# Shaping a nanobody against ribosomal protein bS20

The target is small ribosomal subunit protein bS20 from Planctomycetota: MAHSLSANKRIRQNAKRRLRNRLQKKNVKLHIRKVEELLVKKDATAAATAIRDAQRTLDRMGVKKALHPNTVARRKSRMARRLNAVMKAASAG

The starting nanobody, numbered sequentially like the target: EVQLVESGGGVVQPGGSLRLSCVASRIISRNTLMAWYRQTPGNQRDWLATIQDKSFILYADSVKGRFTVSRDNAKNTVYLQMNSLRPEDTALYYCRDGNAKYWGQGTLVTVSS

Computed backbone of the complex, before any changes:
Amino acid sequence: MAHSLSANKRIRQNAKRRLRNRLQKKNVKLHIRKVEELLVKKDATAAATAIRDAQRTLDRMGVKKALHPNTVARRKSRMARRLNAVMKAASAG
Amino acid sequence: EVQLVESGGGVVQPGGSLRLSCVASRIISRNTLMAWYRQTPGNQRDWLATIQDKSFILYADSVKGRFTVSRDNAKNTVYLQMNSLRPEDTALYYCRDGNAKYWGQGTLVTVSS
């Protein structure tokens, strides 16, 4: 009986954890969309600010194991490459 | 108009280190993104590292852990510390700010026995 009550508490706590992780993943996607919008506009300074925020959110997700570390690293690498492609562009004749 | 001059290149053996410098002709804003690139013959310039401040530094995966970018705003200089150099790091190295329209001459790094 006590073990059964502990199992029910664990089930409820796991459900709360899953919802929190889902909301945090949605928040990460929103940060990444902000970065992409600013990169399309070629606003490197604003994009850098958005990337800073997205990287902090991704790192938090990795620490909480809401995203695999390889996924966190891959998304950070892609944002960095996109920003620097915008910066690399030159008005060469 | 800001002009950027790269220096510090040379010949080094594999496993060696070099520190490159990028000196600006005028004071650069502390919010300006500064970046390093390199180029081998026949290829496009590859991005290596970007710095805005100590809290915002980005590295390409190929150099992460081996290269360190830093800046000294009092000297209008950005540095690239390159460690554990490999023959594939042989290239012309360039720096840029986010507003630059032209590339400089670059500084040549040769990694060879």
């Amino acid at each position: 009986m006590a073990h059964s009550l502990s199992a029910n508490k664990r089930i409820r706590q796991n459900a709360k954890r899953r919802l929190r992780n889902r909301l945090q993943k949605k928040n990460v996607k929103l940060h990444i969309r902000k970065v992409e919008e600013l990169l399309v506009k070629k606003d490197a300074t604003a994009a850098a600010t958005a990337i800073r925020d997205a990287q902090r959110t991704l790192d938090r997700m990795g620490v909480k194991k809401a995203l695999h570390p390889n996924t966190v690293a891959r998304r950070k690498s892609r944002m960095a490459r996109r920003l620097n492609a915008v910066m690399k562009a030159a008005s060469a004749g | 108009e800001v002009q950027l001059v790269e220096s510090g290149g040379g010949v080094v053996q594999p496993g060696g280190s070099l520190r490159l410098s990028c000196v600006a002709s005028r004071i650069i804003s502390r919010n300006t993104l500064m970046a390093w690139y390199r180029q081998t013959p026949g290829n496009q310039r590859d991005w290596l590292a970007t710095i805005q401040d100590k809290s915002f530094i980005l590295y390409a995966d190929s150099v992460k852990g081996r290269f360190t970018v830093s800046r000294d705003n009092a000297k209008n200089t950005v540095y690239l510390q390159m460690n554990s150099l490999r023959p594939e790091d042989t290239a012309l190295y360039y720096c840029r700010d986010g507003n630059a329209k032209y590339w400089g001459q670059g500084t040549l790094v040769t990694v060879s026995s």

Every structure and binding outcome here is predicted by computation, not measured.

## CDR1 and the loops beside it

What does A35M do to the starting design, our first template? The binder's A35, in CDR1, only grazes target N84 and M87. The variant scores below the template. It has no reliable docked position, perhaps because methionine needs more room than this site offers.

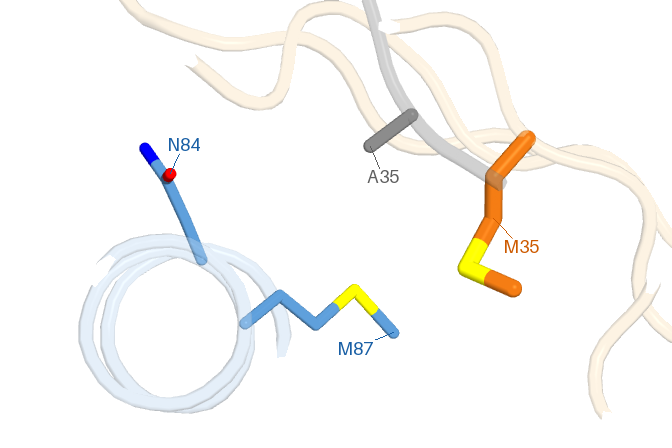
A35M near target N84 and M87, with the old side chain gray, the new one orange and target residues blue. Each close-up shows one of several predicted models, with close polar atoms joined by dashes; only those that persist from model to model count as bonds in the text.

How does D53K+G98W fare? In CDR2, D53 forms a salt bridge with target R52, while G98 in CDR3 brushes target M87. The pair ranks higher and becomes the template. K53 sits near the like-charged R52, and W98 packs against target A44, V86, M87 and A90. The binder shifts, and its framework residues Y37 and R45 trade contacts with target K88 for contacts with S91. Added nonpolar packing or the new seating could explain the gain, but this step cannot separate the replacements.

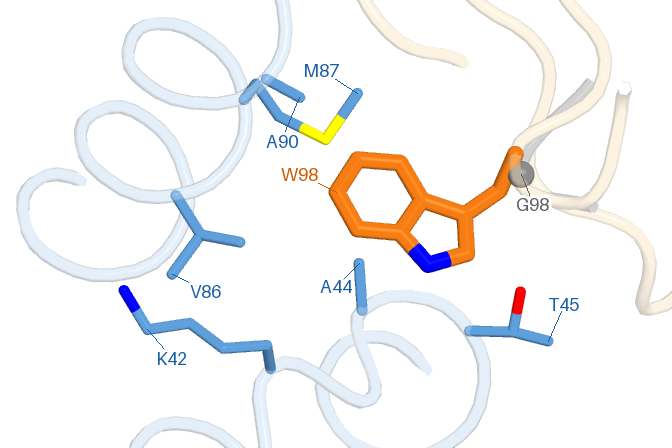
G98W by target A44, V86, M87 and A90, with the old binder laid onto the new pose.

## CDR2 and the target's helices

Can CDR2 take T50W+Q52V? The binder's T50 skims target M87, while its Q52 rests on target A48 and hydrogen-bonds to T49 and the backbone of T45. This is a far poorer predicted binder, with no dependable pose. Valine cannot make those side-chain bonds and tryptophan may crowd the interface, so either could be responsible.

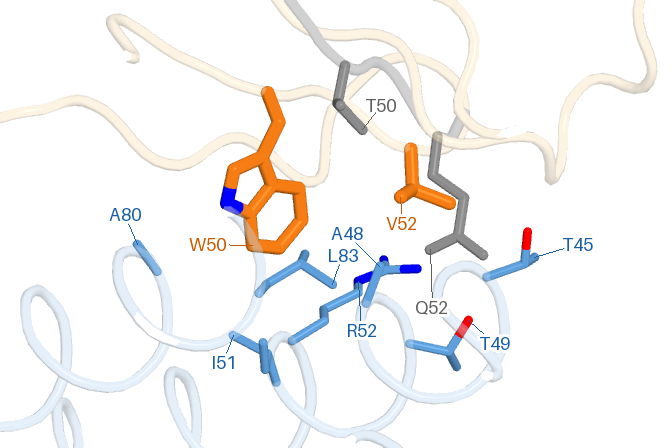
T50W+Q52V among target T45, A48, T49 and L83.

What follows from F56I+W98G? F56 in CDR2 lies against target A48, I51, R52 and L83, and W98 covers target A44, V86, M87 and A90. The variant ranks far lower, and its placement is uncertain. Two aromatic rings go at once, leaving each one's share unclear.

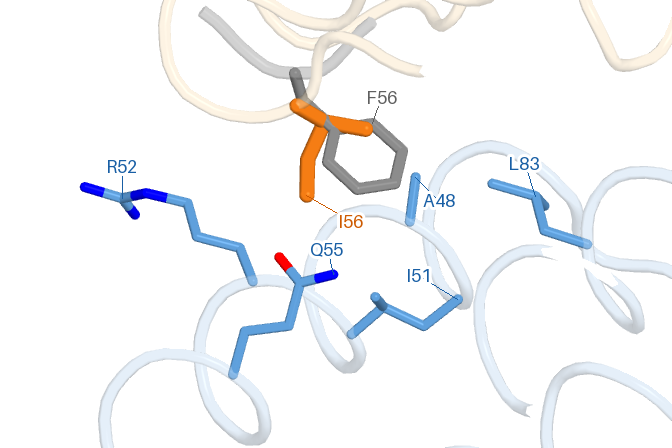
F56I beside target A48, I51, R52 and L83.

And F56I alone, on that same patch around target I51? It scores far below the template, again without a trustworthy pose. This replacement is therefore enough to cause the loss. Isoleucine is hydrophobic too, but its short, branched shape probably cannot cover the helical surface as a flat ring does.

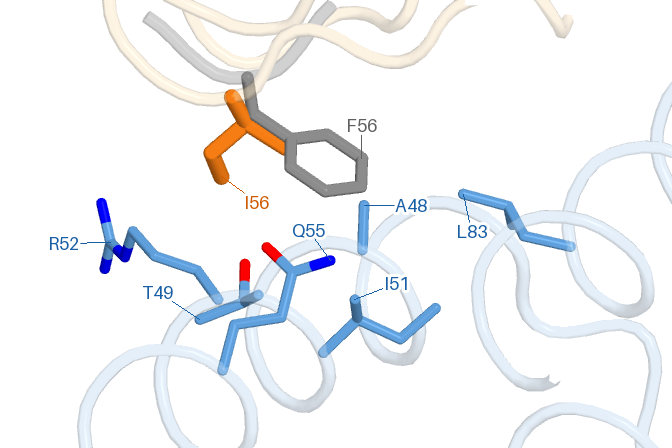
F56I facing target A48, T49, I51, R52 and L83.

## The edge of CDR1 and the CDR2 contacts

Does N31D matter? The binder's N31, in CDR1, has only a glancing contact with target T45. The variant ranks about level, so the template stays. D31 is just as peripheral, which may be why its charge makes little difference, although binder L33 gains a backbone hydrogen bond to T45.

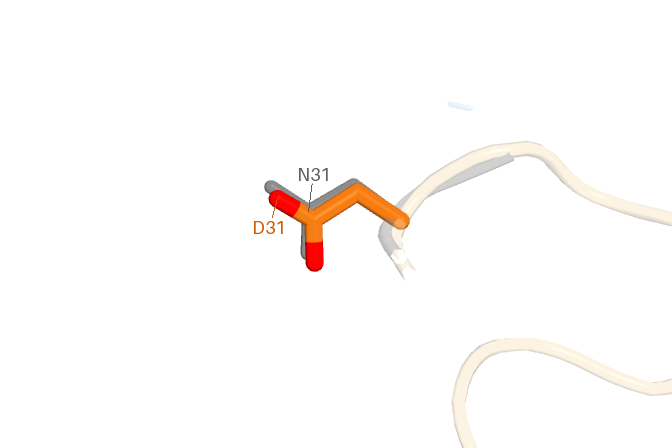
N31D, with no target residue close enough to be drawn.

What about N31D+K53D, where N31 brushes target T45 and K53 lies near target R52? The result is a poorer predicted binder. D31 makes no lasting contact, and D53 restores the salt bridge. The pose shifts: binder L33, Q52 and L58 gain contacts, but L33 stops packing on target T45 and binder Y37 loses its hold on target S91 and the M87 backbone. Since N31D alone is neutral, K53D is the likelier cause. The overall seating seems to count for more than this one charge pair.

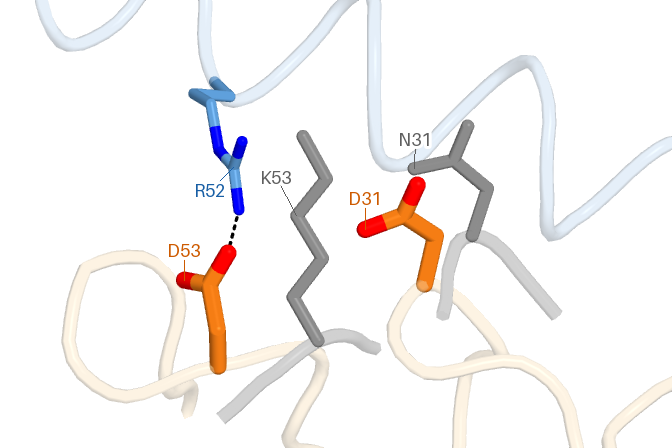
N31D+K53D with target R52.

How does Q52T+W98R compare? Binder Q52 hydrogen-bonds to target T45 and T49, and W98 occupies the nonpolar patch around target V86 and M87. The pair scores far below the template and yields no credible docking. Threonine may be too short to reach glutamine's partners, or arginine's charge may suit the patch badly.

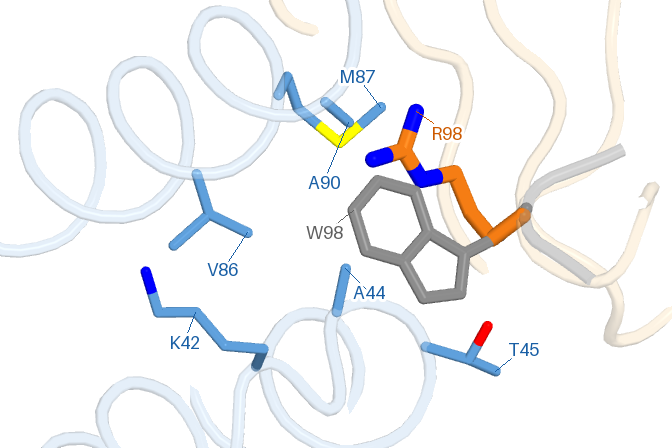
W98R near target A44, V86, M87 and A90, with the variant laid onto the earlier design's pose.

Where does S55L+F56L land? In CDR2, S55 grazes target R52, and F56 spans target A48, I51, R52 and L83. It ranks lower than the template. L55 now packs on R52, but L56 reaches only A48 and R52. Losing I51 and L83 plausibly costs more than the added packing returns.

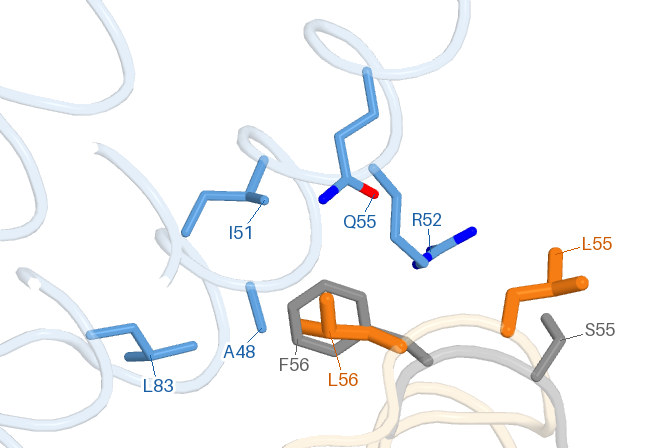
S55L+F56L beside target A48, I51, R52 and L83.

## The surface around target L83 and M87

What happens with L33M+A35M in CDR1? L33 nestles against target A44, T45 and M87, and A35 just reaches M87. The variant is a far poorer predicted binder, with no settled pose. A35M is already unfavorable in the starting design, and a second long side chain may add to the crowding.

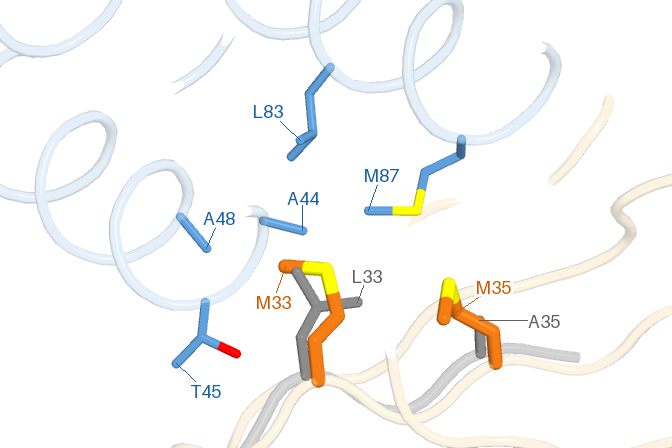
L33M+A35M near target A44, T45, A48 and M87.

What does L58F change in CDR2, where the leucine touches target L83? It scores above the template and takes its place. F58 packs against target A80, L83 and N84, and binder L33 gains a backbone hydrogen bond to target T45. The broader ring probably covers helical surface that leucine leaves open.

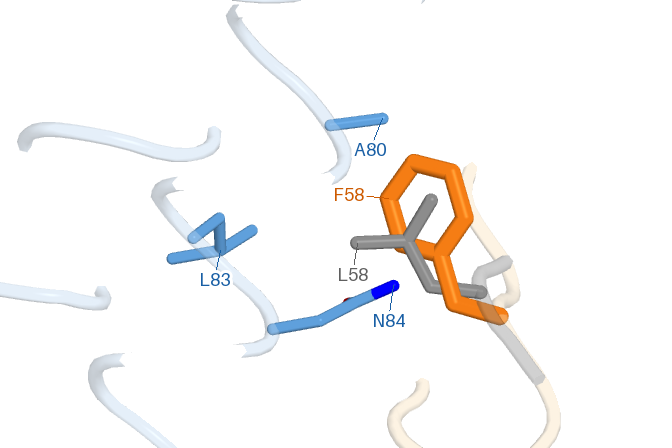
L58F against target A80, L83 and N84.

How does L33M fare by itself? L33 packs on target A44, T45 and M87, with its backbone bonded to T45. The variant ranks far lower and cannot be placed reliably. Methionine is similarly nonpolar and keeps the same backbone, so the site appears to depend on leucine's shape.

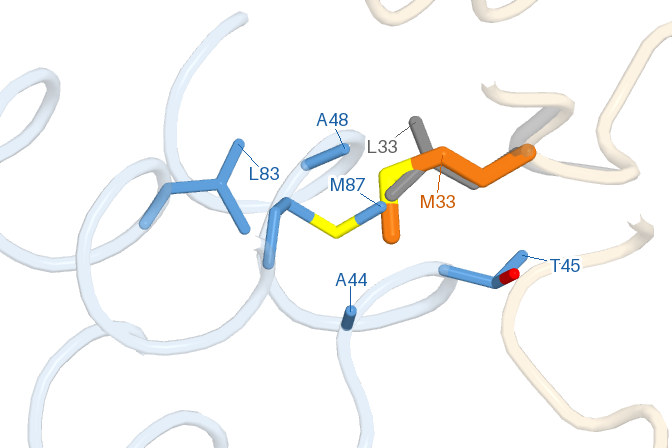
L33M by target A44, T45 and M87, with the variant laid onto the earlier design's pose.

## Loop contacts around target A44 and T45

Is there an effect from Q52S+W98Y? Binder Q52 bonds to target T45 and T49, while W98 packs around target M87 and now bonds to the backbone of target K42. The pair scores far below the template, leaving the pose in doubt. Every variant that shortens Q52 does badly, which suggests that its reach matters, though each also carries a second replacement.

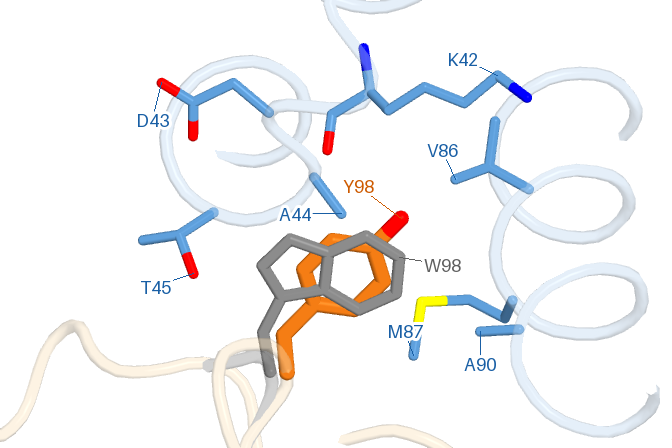
W98Y near target K42, A44, V86 and M87, with the variant laid onto the earlier design's pose.

What comes of L33F+F56L? L33 sits against target A44, T45 and M87, and F56 against target A48, I51, R52 and L83. This makes a far poorer predicted binder, without a convincing pose. The ring may be too bulky at 33 and missed at 56, but the two effects cannot be told apart.

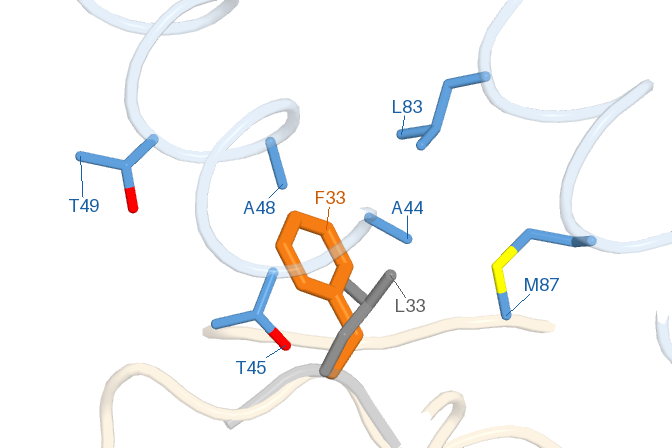
L33F by target A44, T45 and M87, with the variant laid onto the earlier design's pose.

And T32S+L33I? In CDR1, T32 skims target T45, and L33 fits among target A44, T45 and M87. The variant ranks far lower, with its docking unresolved. Isoleucine branches closer to the backbone than leucine and may spoil that fit, though T32S could contribute.

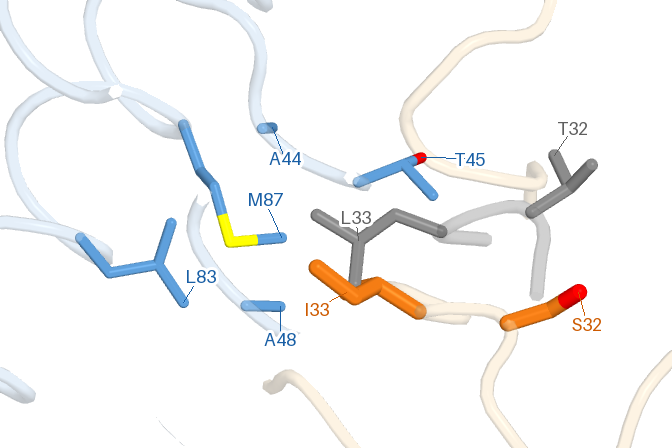
T32S+L33I near target A44, T45, A48 and M87.

What does I57T+W98G bring? I57 in CDR2 has no steady contact with the target, whereas W98 bonds to the target's K42 backbone and packs on A44, V86, M87 and A90. The pair scores above the template and replaces it. T57 also stays clear of the target, and G98 only brushes A44 and M87. However, binder N99 gains hydrogen bonds to target D43 and the A44 backbone, and binder L33 regains packing on target A48. Glycine may let CDR3 settle closer, but neither replacement is tested alone.

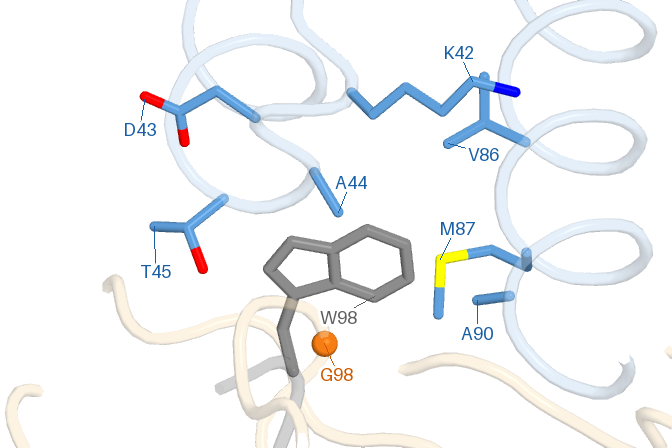
W98G beside target K42, D43, A44 and M87.

## What this target wants from a binder

The best design carries D53K+I57T+L58F, with glycine back at 98. It is a far better predicted binder than the start, and its interface is modelled with confidence.

Its sequence is: EVQLVESGGGVVQPGGSLRLSCVASRIISRNTLMAWYRQTPGNQRDWLATIQKKSFTFYADSVKGRFTVSRDNAKNTVYLQMNSLRPEDTALYYCRDGNAKYWGQGTLVTVSS

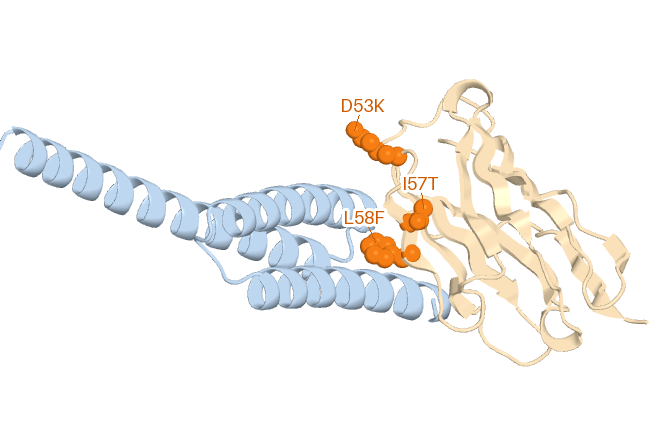
The whole final complex, with the target pale blue, the binder pale orange and side chains that differ from the start as orange spheres.

The predictions favor close-fitting nonpolar side chains against the target's helices: leucine at binder 33 for target A44, T45, A48 and M87, phenylalanine at 56 for target A48, I51 and R52, and phenylalanine at 58 for target A80, L83 and N84. Binder Y37, R45, W47 and W103 add framework contacts along the target stretch from N84 to S91.

Polar anchors complete the modelled interface, with binder Q52 reaching target T45 and T49, and binder N99 bonding to target D43 through T45. Lysine appears preferable to aspartate at binder 53 despite the nearby target R52. Position 98 need not be bulky, at least alongside T57 and F58.

The predictions argue against methionine at binder 33 or 35 and isoleucine at 56. Other replacements of L33 or F56, and shorter residues in place of Q52, also look unfavorable, though that evidence comes only from paired changes.